Mutating a minibinder against peptide-methionine (S)-S-oxide reductase

Target, peptide-methionine (S)-S-oxide reductase: MARIVFGGGCFWGVQAFFNSFRGILSTVVGYANADQPFESLSYQEVCTGTTGAVEVIDIRYDPSVITLLDLLDAFFGIIDPTTRNQQGHDVGLQYRTGIYYTDPHDLQTIIRKVGEVVERYPQGVATEVRPLVNFYPAEEYHQCYLDKNPEGYCHIDVSKAHQRFAHLLKG

Starting minibinder: MSKRRRRPVRLTFEFPQEMMQDILALLVDALLRPGEEVTLTIIDQDTGETREVTISNDAPADDQ

Here is the predicted structure of the unmutated complex.
């Protein structure tokens, strides 16, 4: 079992995207890397921009079925890595892009993928790479939101993204 | 002909200080062709200290 945490903008669409992949054992959306420890965090507190937290997806996966490199390819396939504190129409510190690792051995793979991404975006890449410091699950209302609310807001064209990454989908 | 080119990236990396030399070597290999340089934001995971670090690939570059 392995774990990786991604900040890719509004986590509703990000969770819908990753949940269909083979080898995904679980996903939880939430708030990561707040500037100080909290007992819990709410959506409203994070939206103030005062906590430092990022909207993220916490992914636990089977690396014998899907690799970190596959997940990184997919992640960079759905975000704009060139923007600061914004994805689509969502503006704010919580919408910055990032890769938050729990195992420092993952850094070699992450750095290699970032090098490939930098070649594709000569205008600059602003995605951060940091350890996961803290994580606060989002309210149940937010979990699997687009499964519960298929017409809900999504900054990602999930259907088109799934076509592009069809080789990673569950059989 | 051999002149450093600054890459326009604004990447932030945070990792433990004891990994500094190994991670910077990986970053040079992954981000830079010969004659290039980049300035990165590096955060020392143990202290929270933030630094701007310029890394370069000093290998000779051929004329292309």
């Amino acid at each position: 079992m392995a774990r990786i945490v991604f900040g890719g903008g509004c986590f509703w669409g990000v969770q819908a995207f990753f949940n269909s992949f083979r080898g995904i054992l679980s996903t939880v959306v939430g708030y990561a890397n707040a500037d100080q420890p909290f007992e819990s965090l709410s959506y409203q507190e994070v939206c103030t921009g005062t906590t430092g937290a990022v909207e993220v997806i916490d992914i636990r996966y089977d690396p014998s079925v899907i690799t970190l490199l596959d997940l990184l390819d997919a992640f960079f396939g759905i975000i704009d890595p060139t923007t600061r504190n914004q994805q689509g129409h969502d503006v704010g510190l919580q919408y910055r892009t990032g890769i938050y690792y729990t195992d420092p051995h993952d850094l070699q793979t992450i750095i290699r993928k970032v090098g490939e991404v930098v070649e594709r975006y000569p205008q600059g890449v602003a995605t951060e790479v940091r350890p996961l410091v803290n994580f606060y699950p989002a309210e149940e209302y937010h979990q699997c939101y687009l499964d519960k609310n298929p017409e809900g807001y999504c900054h990602i064209d999930v259907s088109k993204a799934h076509q592009r990454f069809a080789h990673l989908l569950k059989g | 002909m051999s002149k450093r080119r600054r890459r326009p990236v604004r990447l932030t990396f945070e990792f433990p200080q004891e990994m500094m030399q190994d991670i910077l070597a990986l970053l040079v290999d992954a981000l830079l062709r010969p004659g290039e340089e980049v300035t990165l934001t590096i955060i020392d995971q143990d202290t929270g200290e933030t630094r701007e670090v310029t890394i370069s690939n000093d290998a000779p570059a051929d004329d292309q």

All structures and binding outcomes here are predictions from modelled interfaces, not measurements.

Step 1. Arg7→Gln and Glu14→Gln were evaluated together, and the result was predicted to bind far more loosely than the starting design. The binder's Arg7, in a loop, had formed a salt bridge with the target's Glu119. Its Glu14, on the first strand, had formed another with Arg130 and lain against Pro131, while making backbone hydrogen bonds to Tyr101 and Val129. The variant could not be placed reliably. Neutral glutamine cannot form either ion pair, a likely cause, though the two losses could not be separated.

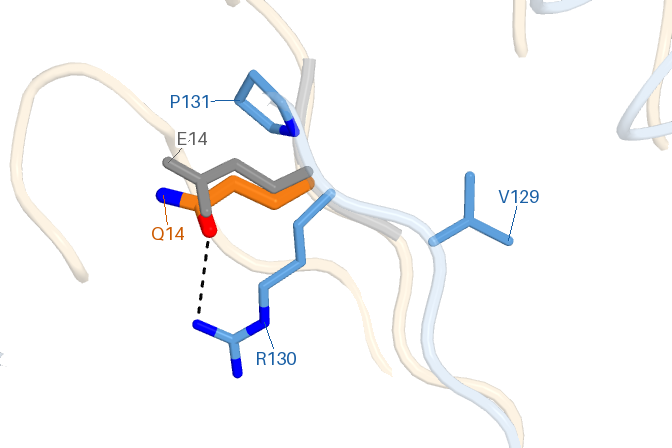
Glu14→Gln beside the target's Val129, Arg130 and Pro131, with the old side chain gray, the new one orange and target residues blue. In every panel, a dashed line is a polar contact in that particular model; a bond that most other predictions lack is treated as absent in the text.

Step 2. Incorporating Arg10→Asn boosted the predicted affinity. The binder's loop arginine had rested against the target's Arg84, putting like charges side by side. Asparagine still touched Arg84, kept the backbone hydrogen bond to Val125 and added contact with Ala126. Relief of that repulsion probably explains the gain, and this variant became the working design.

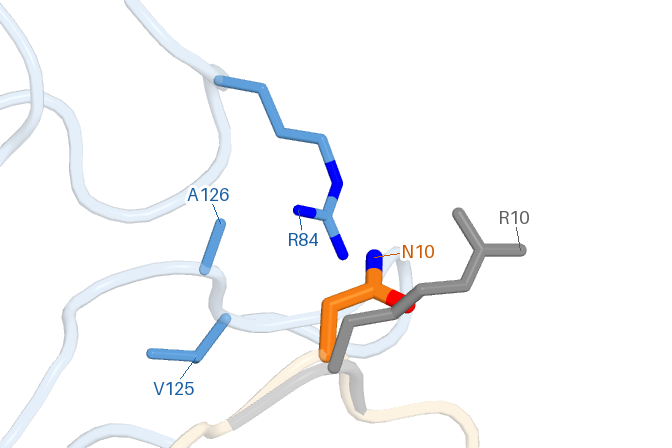
Arg10→Asn with the target's Arg84, Val125 and Ala126.

Step 3. Modelling Pro16→Val suggested much poorer binding, and the mutation was dropped. The binder's proline, in the loop after the first strand, had only grazed the target's Tyr101, yet the valine variant had no dependable binding position. So light a contact does not explain the loss. Perhaps a β-branched residue suits the local backbone poorly.

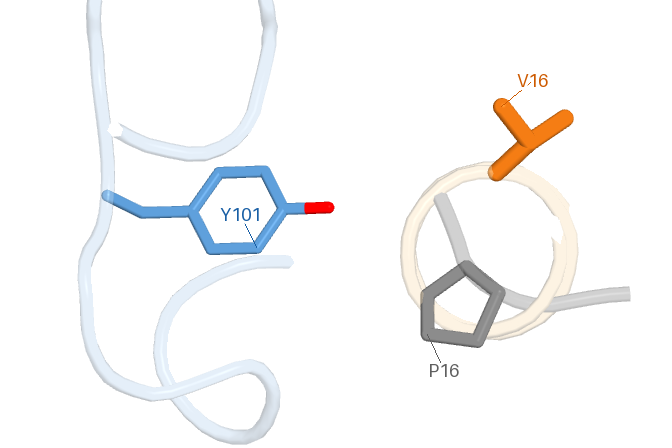
Pro16→Val laid onto the earlier design's pose, near the target's Tyr101.

Step 4. Carrying Arg7→Lys and Ser56→Ala, the binder formed a stronger predicted interaction than the working design. Lysine preserved the salt bridge to the target's Glu119, while position 56, on the third strand, had no lasting target contact before or after. Elsewhere, the binder's Asn10 gained a hydrogen bond to Arg84, its Phe13 met Ile111 and its Leu31 met Val114, although Leu11 lost a backbone hydrogen bond to Val125. A subtle reseating may account for the improvement, which cannot be assigned to either mutation alone. Both were carried forward.

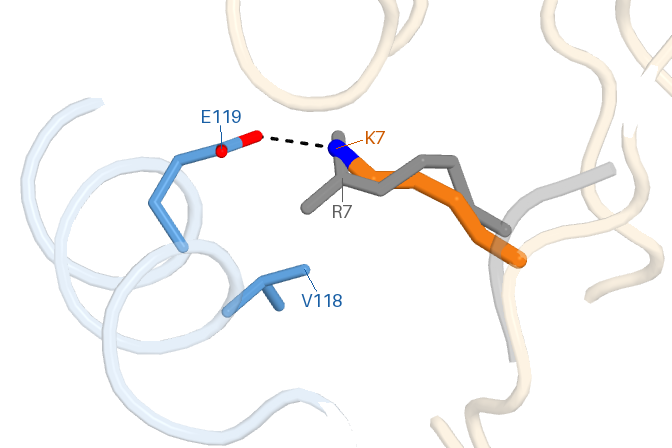
Arg7→Lys beside the target's Val118 and Glu119.

Step 5. After Arg33→Phe, the binder was predicted to hold the target far more loosely than the working design did. Arg33, in the loop following the binder's first helix, had shared the target's Glu119 with Lys7 as a salt-bridge partner. With phenylalanine there, no convincing complex emerged. An uncharged ring is a poor partner for a carboxylate, so this single mutation suggests that positive charge matters here. Arg33 stayed.

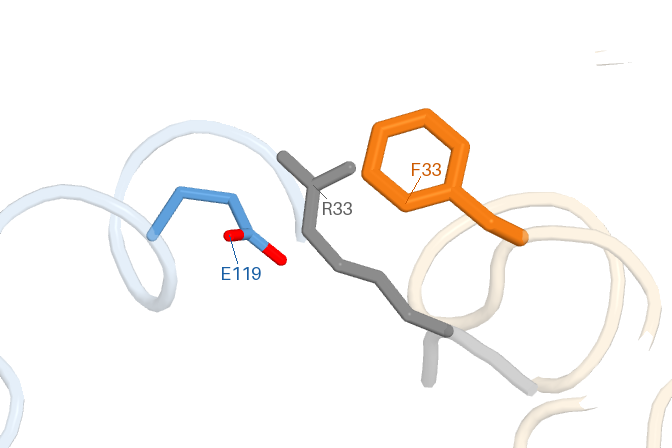
Arg33→Phe near the target's Glu119.

Step 6. Lys7→Arg and Ala30→Glu were evaluated as a pair, giving a looser predicted binder than the working design. The restored arginine kept the salt bridge with the target's Glu119. On the binder's first helix, Glu30 touched Ile111 as alanine had and also reached Arg112, but without forming a salt bridge. The neighbouring Leu31 lost contact with the target's Val114 and Val118, and the binder's Glu36 no longer lay near the like-charged Glu119. The lost hydrophobic packing may have outweighed that relief, but either mutation could have been responsible, and neither was kept.

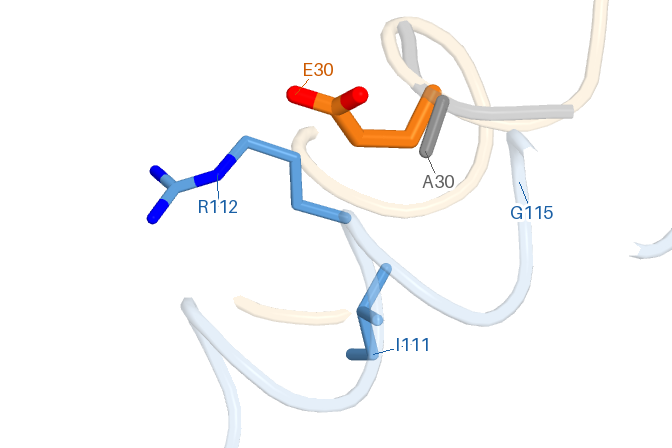
Ala30→Glu with the target's Ile111, Arg112 and Gly115.

Step 7. Incorporating Leu31→Phe reduced the predicted affinity. Leucine, on the binder's first helix, had sat against the target's Val114 and Val118. The ring retained these and extended to Ile111 and Gly115, while the binder's Asp29 gained a salt bridge to Arg112 and its Ala30 also touched that residue. These additions do not explain a weaker result. Possibly the larger ring shifted the helix into a less comfortable fit, and the working design kept leucine.

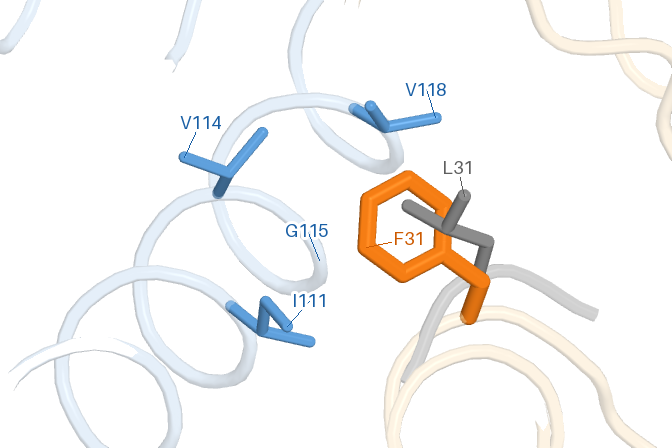
Leu31→Phe among the target's Ile111, Val114, Gly115 and Val118.

Step 8. Modelling Lys7→Phe with Met19→His pointed to much poorer binding. The binder's Lys7 had paired with the target's Glu119, and its Met19, on the first helix, had lain against Pro104 and Leu107. The variant's position on the target was uncertain. Phenylalanine removes the charge, and histidine puts a rigid, polar ring where a flexible, nonpolar chain had fitted, so either could have done the damage. Both were discarded.

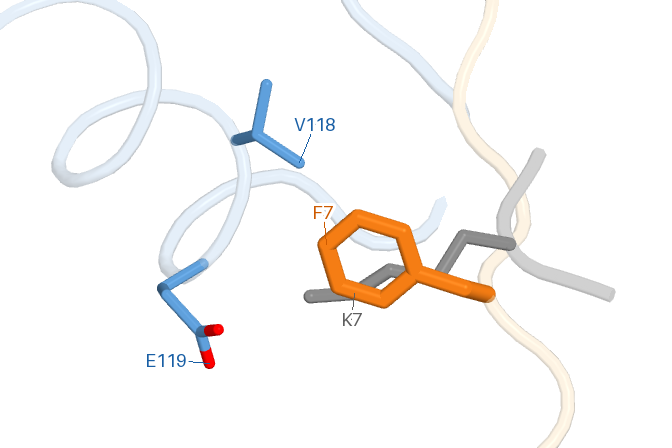
Lys7→Phe beside the target's Val118 and Glu119.

Step 9. With Pro16→Lys and Val38→Ala, the binder made a stronger predicted interaction than the working design. Lysine gave up the proline's faint contact with the target's Tyr101 and found no regular partner. Position 38, on the binder's second strand, had none either way. The contacts therefore do not explain the gain, and any effect may have come through the binder's own conformation. Proline was evidently replaceable, at least in this combination, so step 3 may have reflected valine in particular. Both mutations entered the working design.

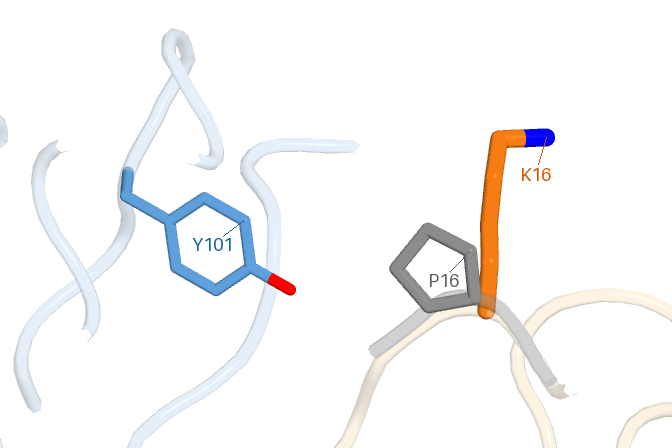
Pro16→Lys near the target's Tyr101.

Step 10. After Glu14→Ser and Leu27→Tyr, the modelled hold on the target was far looser than the working design's. Serine is too short and lacks the charge to replace the binder's Glu14 against the target's Arg130 and Pro131. Leu27, on the first helix, had rested on the target's Ile111, where a bulkier tyrosine might not fit. No reliable complex remained to distinguish these possibilities, and the pair was set aside.

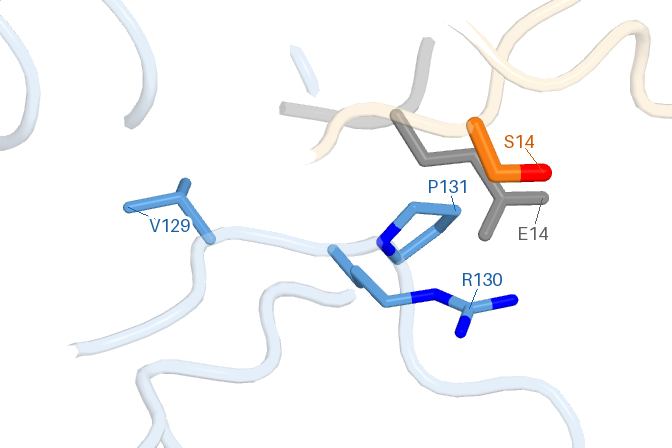
Glu14→Ser with the target's Val129, Arg130 and Pro131.

Step 11. Val9→His and Glu14→Tyr were evaluated together, and the variant was a far looser predicted binder, so it was not retained. The binder's loop residue Val9 had only brushed the target's Val118, Gly124 and Val125. Tyrosine at 14 could in principle lie against Arg130 or Pro131, but cannot supply glutamate's salt bridge. The variant found no settled position. The missing charge is a plausible cause, although histidine might also have crowded the loop.

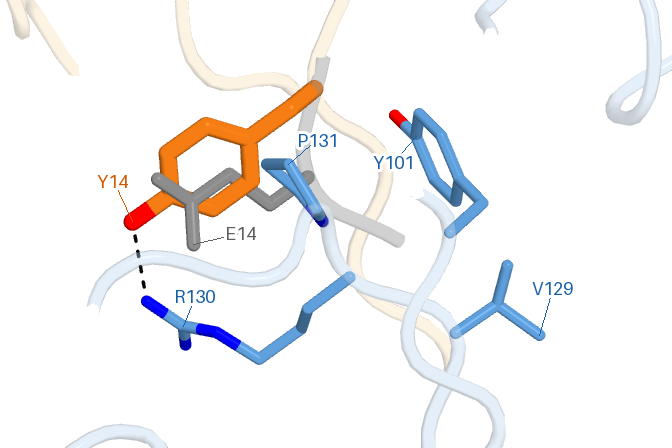
Glu14→Tyr with the target's Tyr101, Val129, Arg130 and Pro131.

Step 12. Incorporating Lys7→His and Phe15→Trp sharply reduced the predicted affinity. In the working design, Lys7 lay along the target's Val118 and paired with Glu119, while Phe15, on the first strand, only skimmed Tyr101 and Leu107. The mutated binder could not be placed with any certainty. Histidine is shorter than lysine and mostly neutral, so it probably could not sustain the ion pair, and tryptophan's bulk may have disturbed the binder's own packing. Neither was adopted.

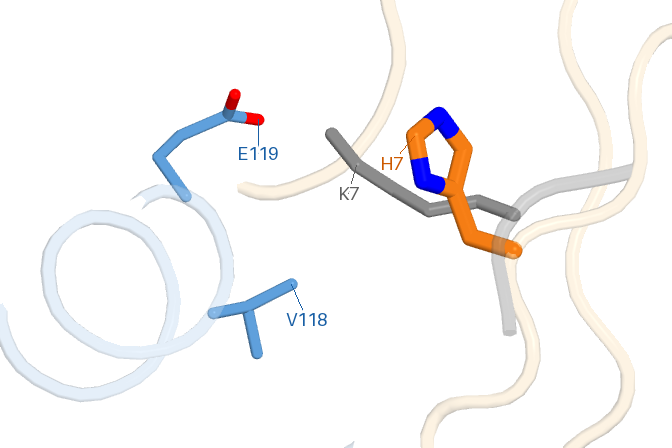
Lys7→His laid onto the earlier design's pose, beside the target's Val118 and Glu119.

Step 13. Modelling Leu31→Ile suggested essentially unchanged binding. The binder's leucine had sat against the target's Val114, whereas isoleucine made only glancing contact with Gly115, Val118 and Glu119. Taken with step 7, this suggests that an aliphatic residue of leucine's size serves better than an aromatic ring, with its exact contacts mattering less. The working design kept Leu31.

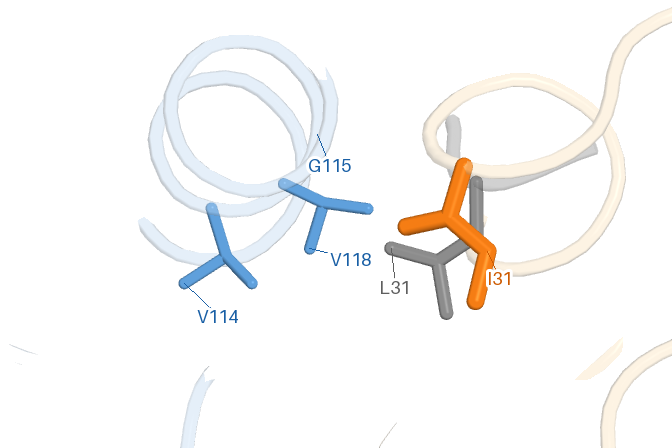
Leu31→Ile with the target's Val114, Gly115 and Val118.

Step 14. Carrying Gln45→Arg, the binder formed a far weaker predicted interaction, and glutamine was retained. This binder loop position touched the target's Pro131 both before and after, so the contacts do not account for the drop. One possibility is that added positive charge is unwelcome near the target's Arg130, although no direct repulsion was seen.

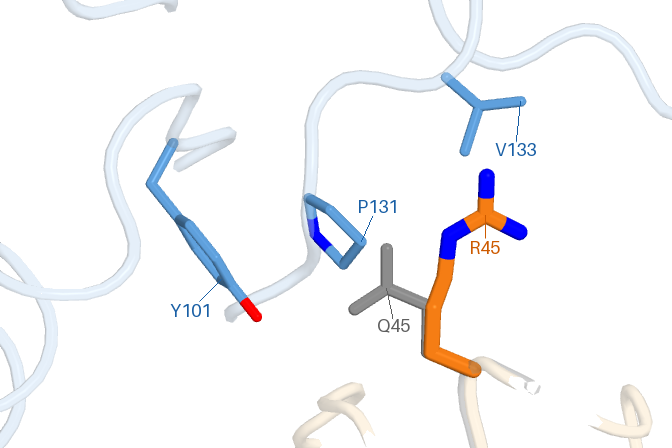
Gln45→Arg with the target's Tyr101, Pro131 and Val133.

Step 15. After Leu11→Lys and Leu27→Ser, the binder was predicted to grip the target much more loosely than the working design did. Leu11, on the binder's first strand, had nestled against the target's Val114 and Val125, and Leu27 against Ile111. No trustworthy complex was obtained. Putting a charge between the valines and a small hydroxyl group beside the isoleucine probably undermined the hydrophobic interface, in unknown proportions. Both leucines stayed.

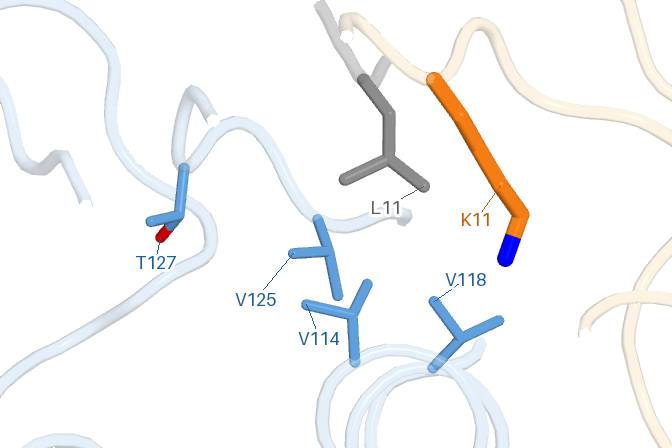
Leu11→Lys laid onto the earlier design's pose, with the target's Val114, Val118, Val125 and Thr127.

Step 16. Glu14→His and Ile43→Arg were evaluated together, giving a far looser predicted binder that was not carried forward. Histidine removed the negative charge that had paired with the target's Arg130. The binder's Ile43, on the second strand, had lightly touched that same arginine, so its replacement brought a like charge into the vicinity. The variant had no well-defined placement, plausibly because both mutations made this face less suited to Arg130.

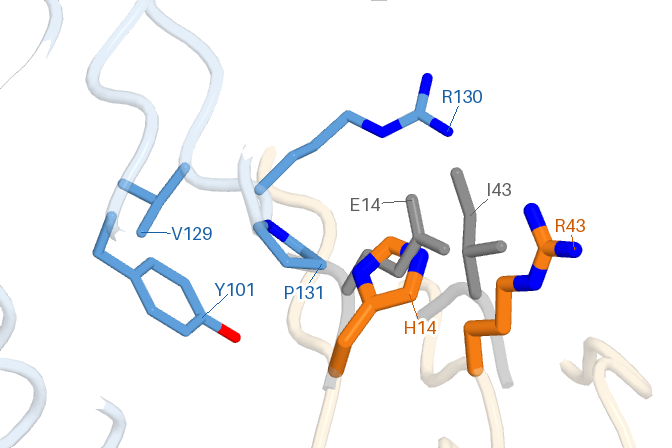
Glu14→His and Ile43→Arg with the target's Tyr101, Val129, Arg130 and Pro131.

Step 17. Incorporating Leu11→Asn and Ile23→Leu greatly reduced the predicted affinity, and both were rejected. The binder's Leu11 had covered the target's Val114 and Val125, and Ile23, on the first helix, had contacted Leu107 and Ile111. Where the variant would sit was unclear. A polar amide between the valines seems the likelier problem, in keeping with step 15, but the change of branching at 23 was never tested alone.

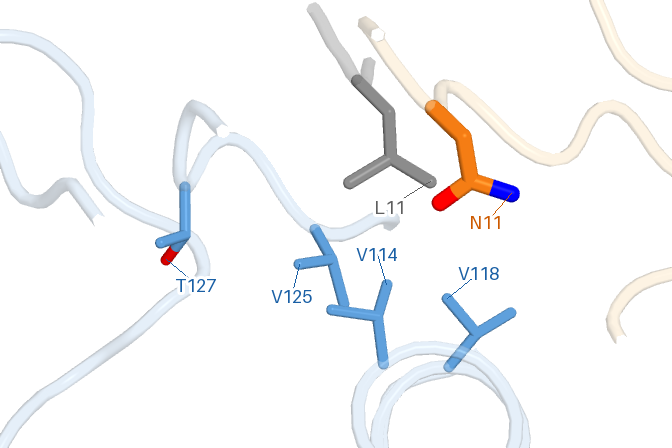
Leu11→Asn laid onto the earlier design's pose, with the target's Val114, Val118, Val125 and Thr127.

The best design overall came from step 9 and carried Arg7→Lys, Arg10→Asn, Pro16→Lys, Val38→Ala and Ser56→Ala. It was predicted to bind far better than the starting design, with a confidently modelled interface.

Final minibinder: MSKRRRKPVNLTFEFKQEMMQDILALLVDALLRPGEEATLTIIDQDTGETREVTIANDAPADDQ

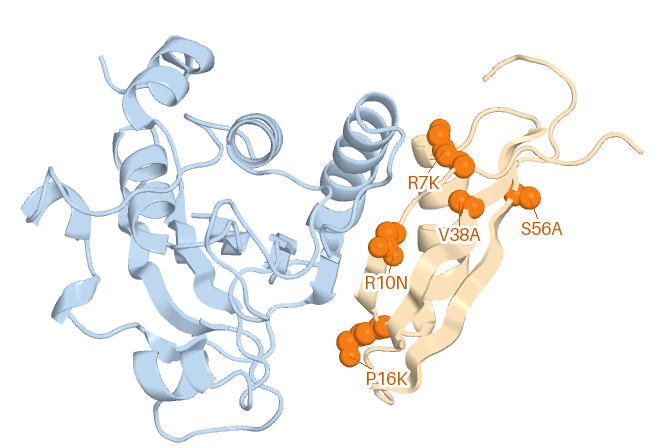
The final complex, with the target pale blue, the binder pale orange and side chains that differ from the start shown as orange spheres.

For this target, the predictions favor a binder that runs a strand along the target's backbone and lays a helix over the adjoining hydrophobic surface. The binder's Asn10, Thr12 and Glu14 made the backbone hydrogen bonds, to Val125, Val129 and Tyr101. Between them, Leu11 covered the target's Val114 and Val125, and Phe13 met Ile111 and Val129. On the helix, Met19 and Ile23 covered the target's Pro104 and Leu107, and Ile23, Leu26, Leu27 and Ala30 surrounded Ile111. These side-chain contacts appear to call for nonpolar residues of about the existing size, with leucine or isoleucine preferred to phenylalanine at 31.

Around that core, the predictions favor complementary charge: lysine at binder position 7 for the target's Glu119, and glutamate at 14 for Arg130. Arg33 also seems worth keeping, although its salt bridge was not among the final design's contacts. Neutral residues did better than arginine at 10, beside the target's Arg84, and at 45, beside Pro131. The evidence for 10, 31, 33 and 45 came from single mutations, whereas that for 7, 11, 14 and the other helix positions tested came from pairs and is less certain. The predictions argue against valine at binder position 16, polar residues in the hydrophobic core, removing the charges at 7, 14 or 33, and placing positive charge beside the target's Arg84 or Arg130.